A nanobody against a phage tail terminator family protein

Target, from Fusobacterium mortiferum: MLTITDITAKIIEKLRELNCPIMSKDVKEGYDKQTLYIYFDEIKSNDYMQKFIERKISVATVYFPADDRKNTFELLEVQEKLIQMFVLNSNFSLSDDVCGQISEVRTNIRDGVLTFDFNMYVFEAYDEQPHELMQDLEVKGE

Starting nanobody: QVQLQESGGGLVQPGGSLRLSCAASGTITGWSLMGWYRQAPGKERELVASIISSGVTNYAESVEGRFTISRDNVKNTLYLQMNSLKPEDTAMYYCRDLISDSWGQGTQVTVSS

The two are predicted to dock like this:
């Protein structure tokens, strides 16, 4: 079963296709230019039908351009790349047999900053357990 | 938004077989959790089978051993192989992407002599 660290590492690996620094830590002061900042806002795990584990990972990214004032084209280019990565090409392989599904994409450009947010959903089966069915079932009661 | 279209329904004799198909298009192709549902006249829509991306499946008790859900990632298509059909399997069958809560239009399956 994949860990949250396995899943988040795959998301960061995909983001490297932007060919810019990817920062995953809070900074206390300022931001580097031409850098994407990533945050994992909310991570939820739920049982689904007592058969599957659902993981929902909320991802927020913020990109800061090279020039504070003349940045519209740069920001639109980065936004288009992110759309191609997570919206138009949405088969997100996490392992040989596990895929994530991207949903709830939100993106905007405001005050010279690009934001790009989404949710990723991952479903896995529980580990198989020895089934004690024959000892636990009431087959003869009638 | 994913767009789903079912096909393969029809009229079949008891004991017969049908294979339903659900073609998916649009921007969502990951398919973390997909399923087939059915609705008989006067009944609520019920889950028939579900499948996750690893290929692990889950079946309603009423169809287990007779129906098989599968998918073809290359064709982006979900299947339901239905064998040993019974009159009580008569229903409108829908495919669903459970993450996007997208439904197809449905395909009618009628089992009668």
């Amino acid at each position: 079963m994949l860990t949250i660290t396995d899943i988040t590492a795959k998301i960061i690996e995909k983001l490297r296709e932007l060919n810019c620094p990817i920062m995953s830590k809070d900074v206390k002061e300022g931001y580097d230019k031409q850098t994407l900042y990533i945050y994992f806002d909310e991570i939820k795990s739920n049982d689904y039908m007592q058969k599957f584990i659902e993981r929902k990972i909320s991802v927020a990214t913020v990109y800061f351009p090279a020039d504070d004032r003349k940045n519209t084209f740069e920001l639109l280019e980065v936004q288009e790349k992110l759309i191609q990565m997570f919206v138009l090409n949405s088969n997100f392989s996490l392992s040989d047999d596990v895929c994530g599904q991207i949903s709830e994409v939100r993106t905007n450009i405001r005050d010279g900053v690009l934001t790009f947010d989404f949710n990723m959903y991952v479903f896995e089966a529980y580990d198989e357990q020895p089934h004690e069915l024959m000892q636990d079932l009431e087959v003869k009661g009638e | 938004q994913v767009q789903l279209q079912e096909s393969g329904g029809g009229l079949v004799q008891p004991g017969g077989s049908l294979r339903l198909s659900c073609a998916a298009s649009g921007t969502i192709t990951g398919w973390s959790l997909m399923g087939w549902y059915r609705q008989a006249p006067g009944k609520e829509r019920e889950l028939v089978a579900s499948i996750i991306s690893s290929g692990v499946t889950n079946y309603a008790e009423s169809v287990e051993g007779r129906f098989t859900i599968s998918r073809d990632n290359v064709k982006n298509t979900l299947y339901l192989q239905m064998n040993s059909l019974k009159p009580e399997d008569t229903a409108m069958y829908y495919c669903r992407d459970l993450i996007s809560d997208s439904w197809g239009q449905g395909t009618q399956v009628t089992v009668s002599s």

The site lay mostly on target strands, including Y48, F52, Q101, Y121 and F123, with nearby loop residues such as M49 and N91. Binder L33 and I52 rested against target F52 and F123, while binder S32, S53 and S54 made hydrogen bonds around target residues 97 to 101. Numbering is sequential along each chain, not by an antibody scheme.

All structures here were modelled, and every statement about binding is a prediction from those models, not a measurement. Each step made two replacements in the current lead, initially the starting nanobody.

Step 1. S32G/L98M ranked worse. In CDR1, glycine kept a backbone hydrogen bond to target Q101 but lost serine's bonds to the backbone of target C99, Q101 and Y121. In CDR3, methionine rested on target Y48, which leucine had only grazed, and binder W31 gained contact with target N91. These gains may not have offset the loss of the serine side chain.

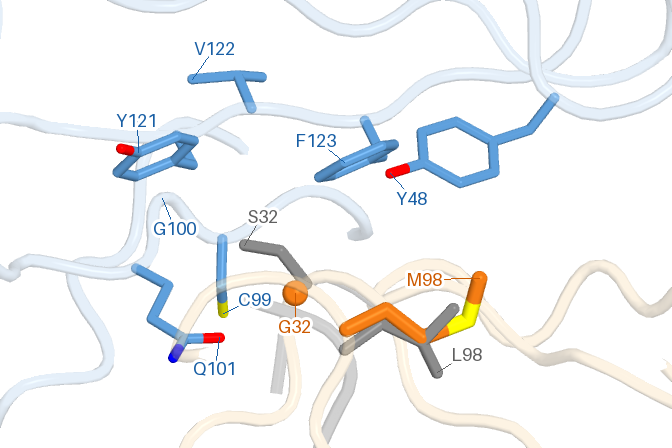
S32G/L98M near target Y48, C99, Q101 and Y121, with old side chains gray, new ones orange and target residues blue. Only one of the repeated predictions is pictured each time, with dashes for its possible hydrogen bonds; some don't hold up in repeat predictions, and the text doesn't count them.

Step 2. With S32G/D97V, predicted affinity decreased sharply, and no reliable pose emerged. Binder D97 in CDR3 had hydrogen-bonded to target Q101, which valine's side chain cannot do. Removing polar side chains from both positions together may have left that region poorly anchored.

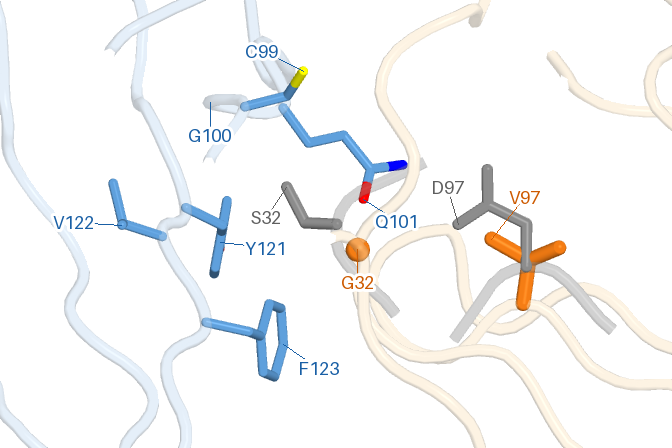
S32G/D97V with target C99, Q101 and Y121.

Step 3. G30S/V56I was expected to hurt badly. Binder G30 in CDR1 had skimmed target S90, N91 and G100, and V56 in CDR2 had lain against target F52 and A125. Both replacements added bulk, but without a dependable model of the complex, crowding was only a guess.

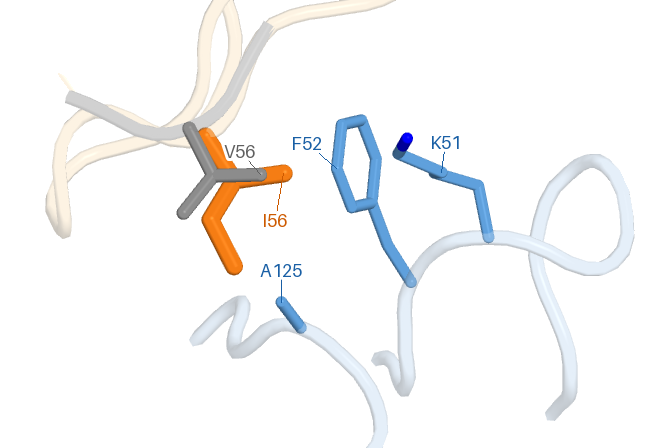
V56I overlaid on the earlier pose, beside target K51, F52 and A125.

Step 4. S32N/L33A ranked far worse and could not be placed with confidence. Asparagine needed more room than serine beside the target backbone, while alanine removed most of the CDR1 leucine that had touched target Y48, F52 and F123. Either could have been responsible.

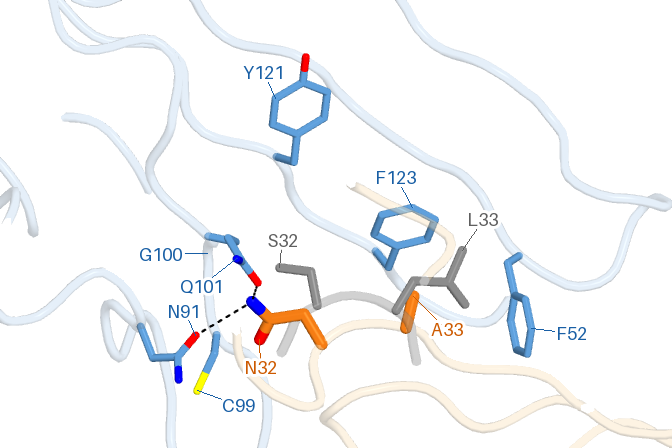
S32N/L33A among target F52, C99, Q101 and F123.

Step 5. S32A/L98S was expected to be a stronger binder and became the current lead. Alanine gave up serine's side-chain hydrogen bonds, kept the backbone bond to target Q101 and touched target F123. A methyl group may fill this space without the cost of burying a hydroxyl. Binder S98 made no lasting contact, though its share of the gain was not isolated.

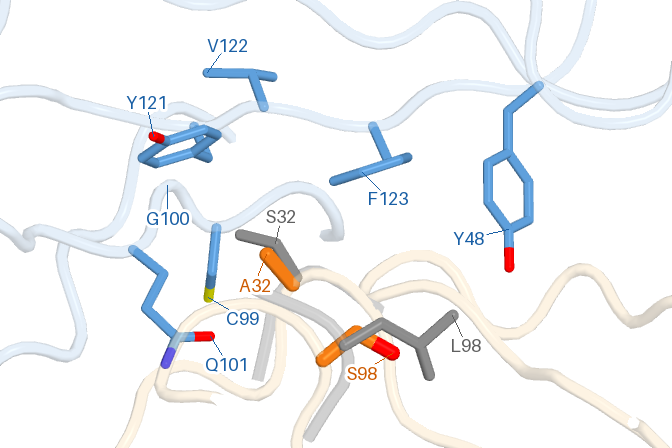
S32A/L98S with target Y48, Q101 and F123.

Step 6. L33W/I99L was expected to be a much weaker binder, and its pose was uncertain. Tryptophan may have been too large for leucine's place among target Y48, F52 and F123. Leucine at CDR3 position 99 also altered the branching of a side chain that had fitted against target Q101, Y121 and F123.

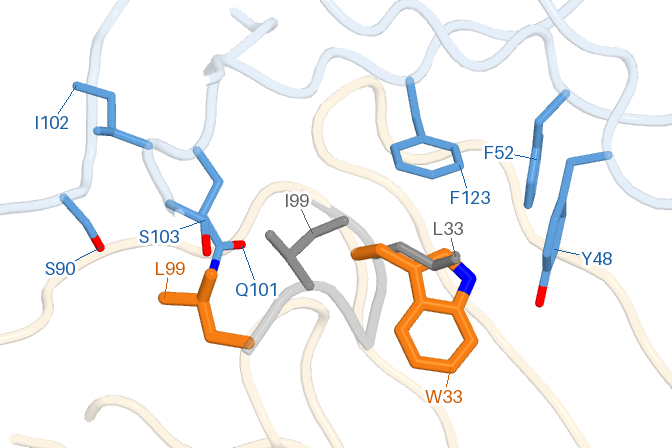
L33W/I99L superimposed on the earlier pose, near target Y48, F52, Q101 and F123.

Step 7. For L33A/S53M, predicted affinity decreased steeply, with no trustworthy pose. Besides trimming the leucine, this pair removed the CDR2 hydroxyl that had bonded to the backbone of target C99. Methionine's longer, nonpolar side chain could not supply that bond.

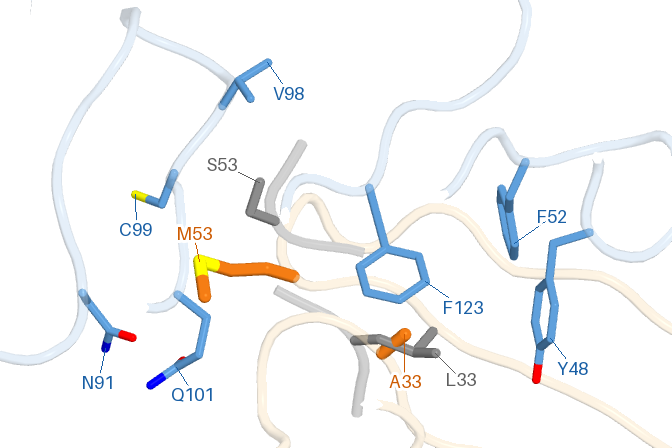
L33A/S53M beside target Y48, F52, C99 and F123.

Step 8. A32L/S54T ranked far below the lead and yielded no convincing complex. Binder A32 had sat close to target Q101 and F123, perhaps leaving too little room for leucine. Threonine added a branch in CDR2, where binder S54 had paired backbone to backbone with target D97.

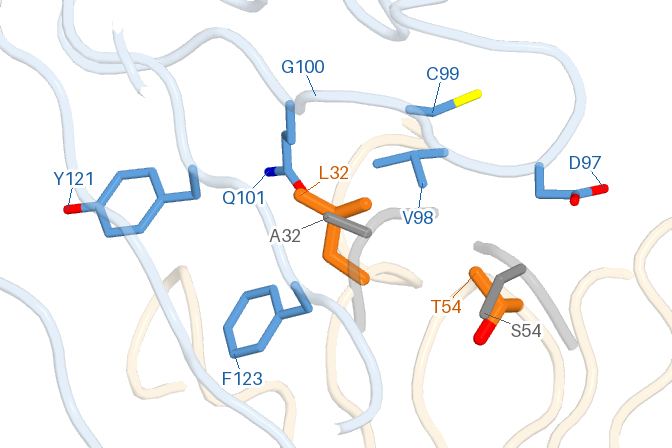
A32L/S54T near target D97, Q101 and F123.

Step 9. T29V/L33A was expected to hurt greatly, and the binding arrangement was unresolved. Valine preserved threonine's shape in CDR1 but lacked its hydroxyl, at a position that had hydrogen-bonded to target Q101. L33A had now fared poorly with three different partners, suggesting that the leucine's bulk mattered.

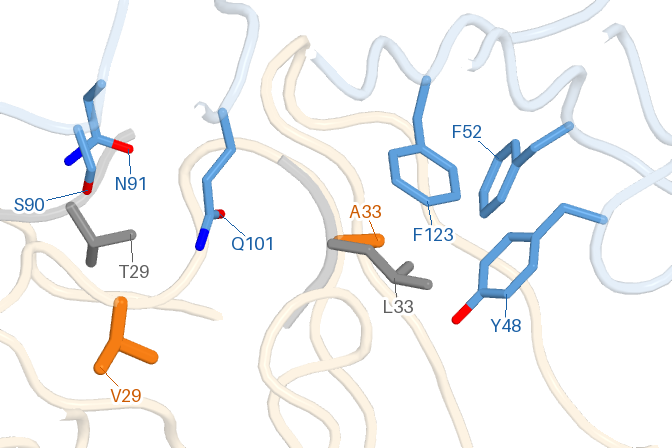
T29V/L33A with target Y48, F52, Q101 and F123.

Step 10. G30K/L33F ranked worse. Binder K30 gained packing and a backbone hydrogen bond with target N91, and F33 touched the same three aromatics as leucine. However, binder I99 lost contact with target F123, possibly because the larger ring disturbed their shared packing.

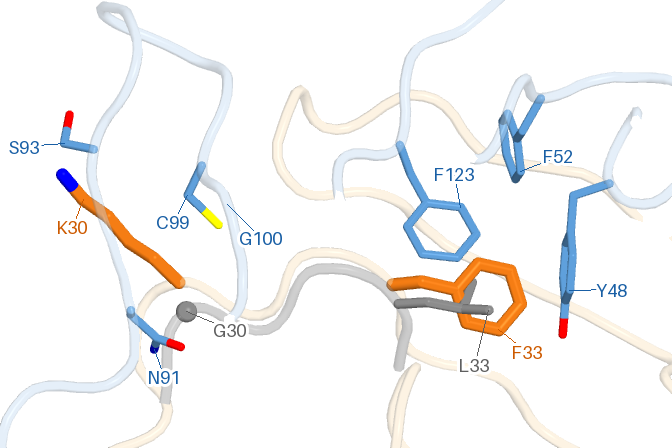
G30K/L33F near target Y48, F52, N91 and F123.

Step 11. Predicted affinity decreased greatly with L33Q/N58D. Glutamine hydrogen-bonded to target Y48 and still touched F123, but lost F52. In CDR2, aspartate kept asparagine's contacts with target K51 and F52, added M49, and bonded to the backbone of target Q50 and K51. The new bonds may not have repaid the cost of burying an amide and a charge against a largely hydrophobic patch.

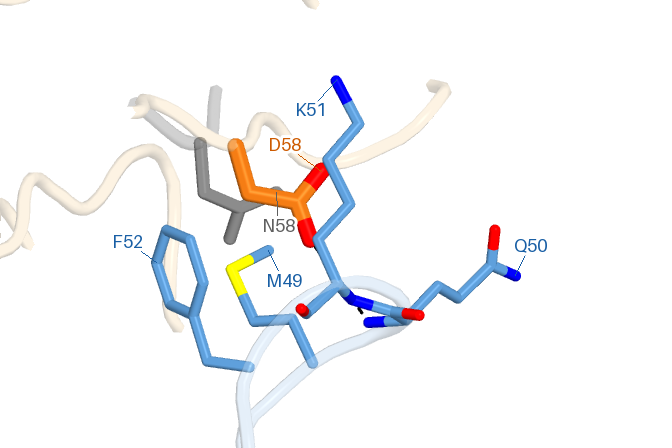
N58D with target M49, Q50, K51 and F52.

Step 12. V56D/N58L ranked better and was carried forward as the current lead. Binder L58 spread across target Y48, M49, K51 and F52, where asparagine had reached only the last two. Binder D56 kept target A125 but lost F52, and binder S54 no longer packed against target D97. Wider hydrophobic coverage by leucine was a plausible explanation, although aspartate may also have contributed.

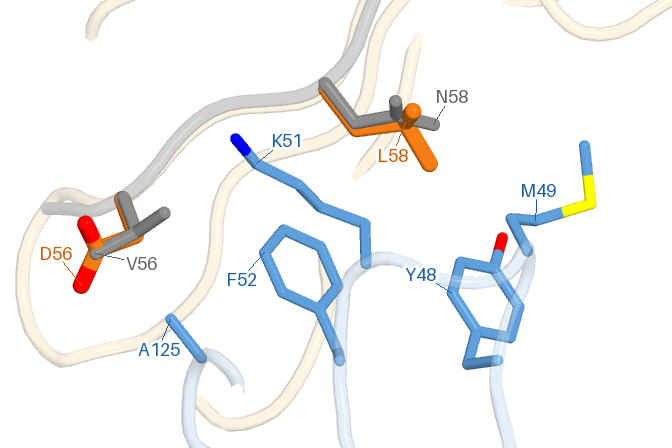
V56D/N58L beside target Y48, M49, K51, F52 and A125.

Step 13. S50F/T57A, both in CDR2, was expected to be a far weaker binder. Phenylalanine lay against target Y48 and M49, whereas serine had only brushed Y48 and F52. Position 57 stayed at the fringe of target K51 and F52. The contacts did not explain the decline.

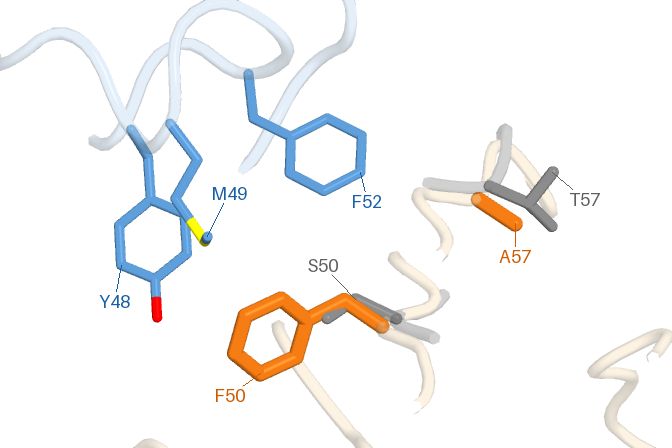
S50F/T57A near target Y48, M49 and F52.

Step 14. L58V/D97G left predicted affinity about unchanged, and the lead was retained. Valine reached the same four target residues as leucine. Glycine lost the bond to target Q101, and binder I99 lost target F123. Meanwhile, binder S50 gained packing and a hydrogen bond with target Y48, and binder S53 bonded to the backbone of target D97. These gains may have balanced the losses, so the binder's D97 did not appear indispensable.

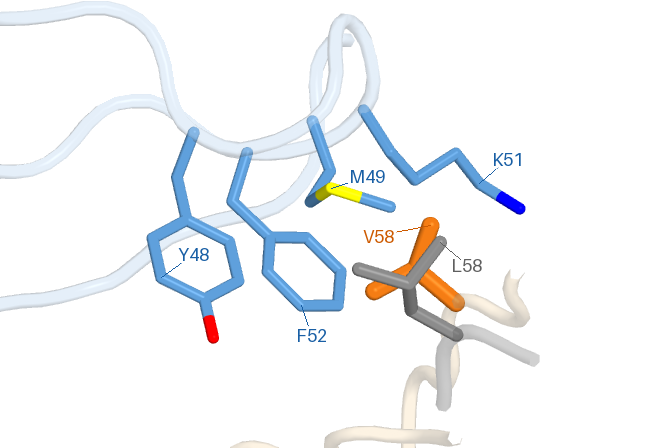
L58V with target Y48, M49, K51 and F52.

Step 15. S53G/D97E ranked far worse. Neither new residue held a stable contact, so the bonds to target C99 and Q101 disappeared. The binder shifted: its Y37 bonded to target Y48, while its A32 and S54 lost their backbone bonds to target Q101 and D97. Since position 97 had tolerated glycine in step 14, losing the serine was the likelier cause, though glutamate could have interfered too.

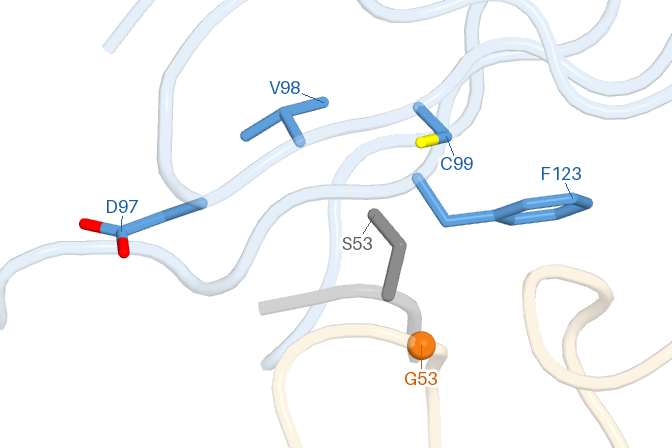
S53G beside target D97, V98, C99 and F123.

The best design came from step 12 and carried S32A/V56D/N58L/L98S. It ranked far better than the start, with a confidently predicted interface.

Final nanobody: QVQLQESGGGLVQPGGSLRLSCAASGTITGWALMGWYRQAPGKERELVASIISSGDTLYAESVEGRFTISRDNVKNTLYLQMNSLKPEDTAMYYCRDSISDSWGQGTQVTVSS

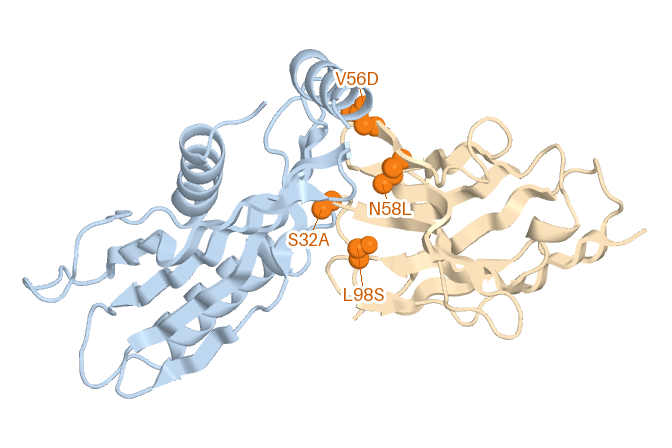
The whole final complex, with the target pale blue, the binder pale orange and side chains differing from the start as orange spheres.

Against this target, the predictions favored medium-sized aliphatic side chains over the hydrophobic patch. Binder L33 covered target Y48, F52 and F123, flanked by binder I52 and I99, with leucine or valine at 58 extending to target M49 and K51. Alongside it, they favored small residues close to the target backbone: alanine at binder 32 and serines at 53 and 54, hydrogen-bonding to target Q101, C99 and D97, respectively. Binder positions 56, 97 and 98 appeared more flexible in what they accepted.

Because replacements came in pairs, the warnings are tentative. The predictions argued against alanine, glutamine or aromatics at binder 33, glycine or larger residues at 32, a bulky ring at 50, and loss of the hydroxyl at 53. Extra contacts or hydrogen bonds alone did not ensure better predicted binding.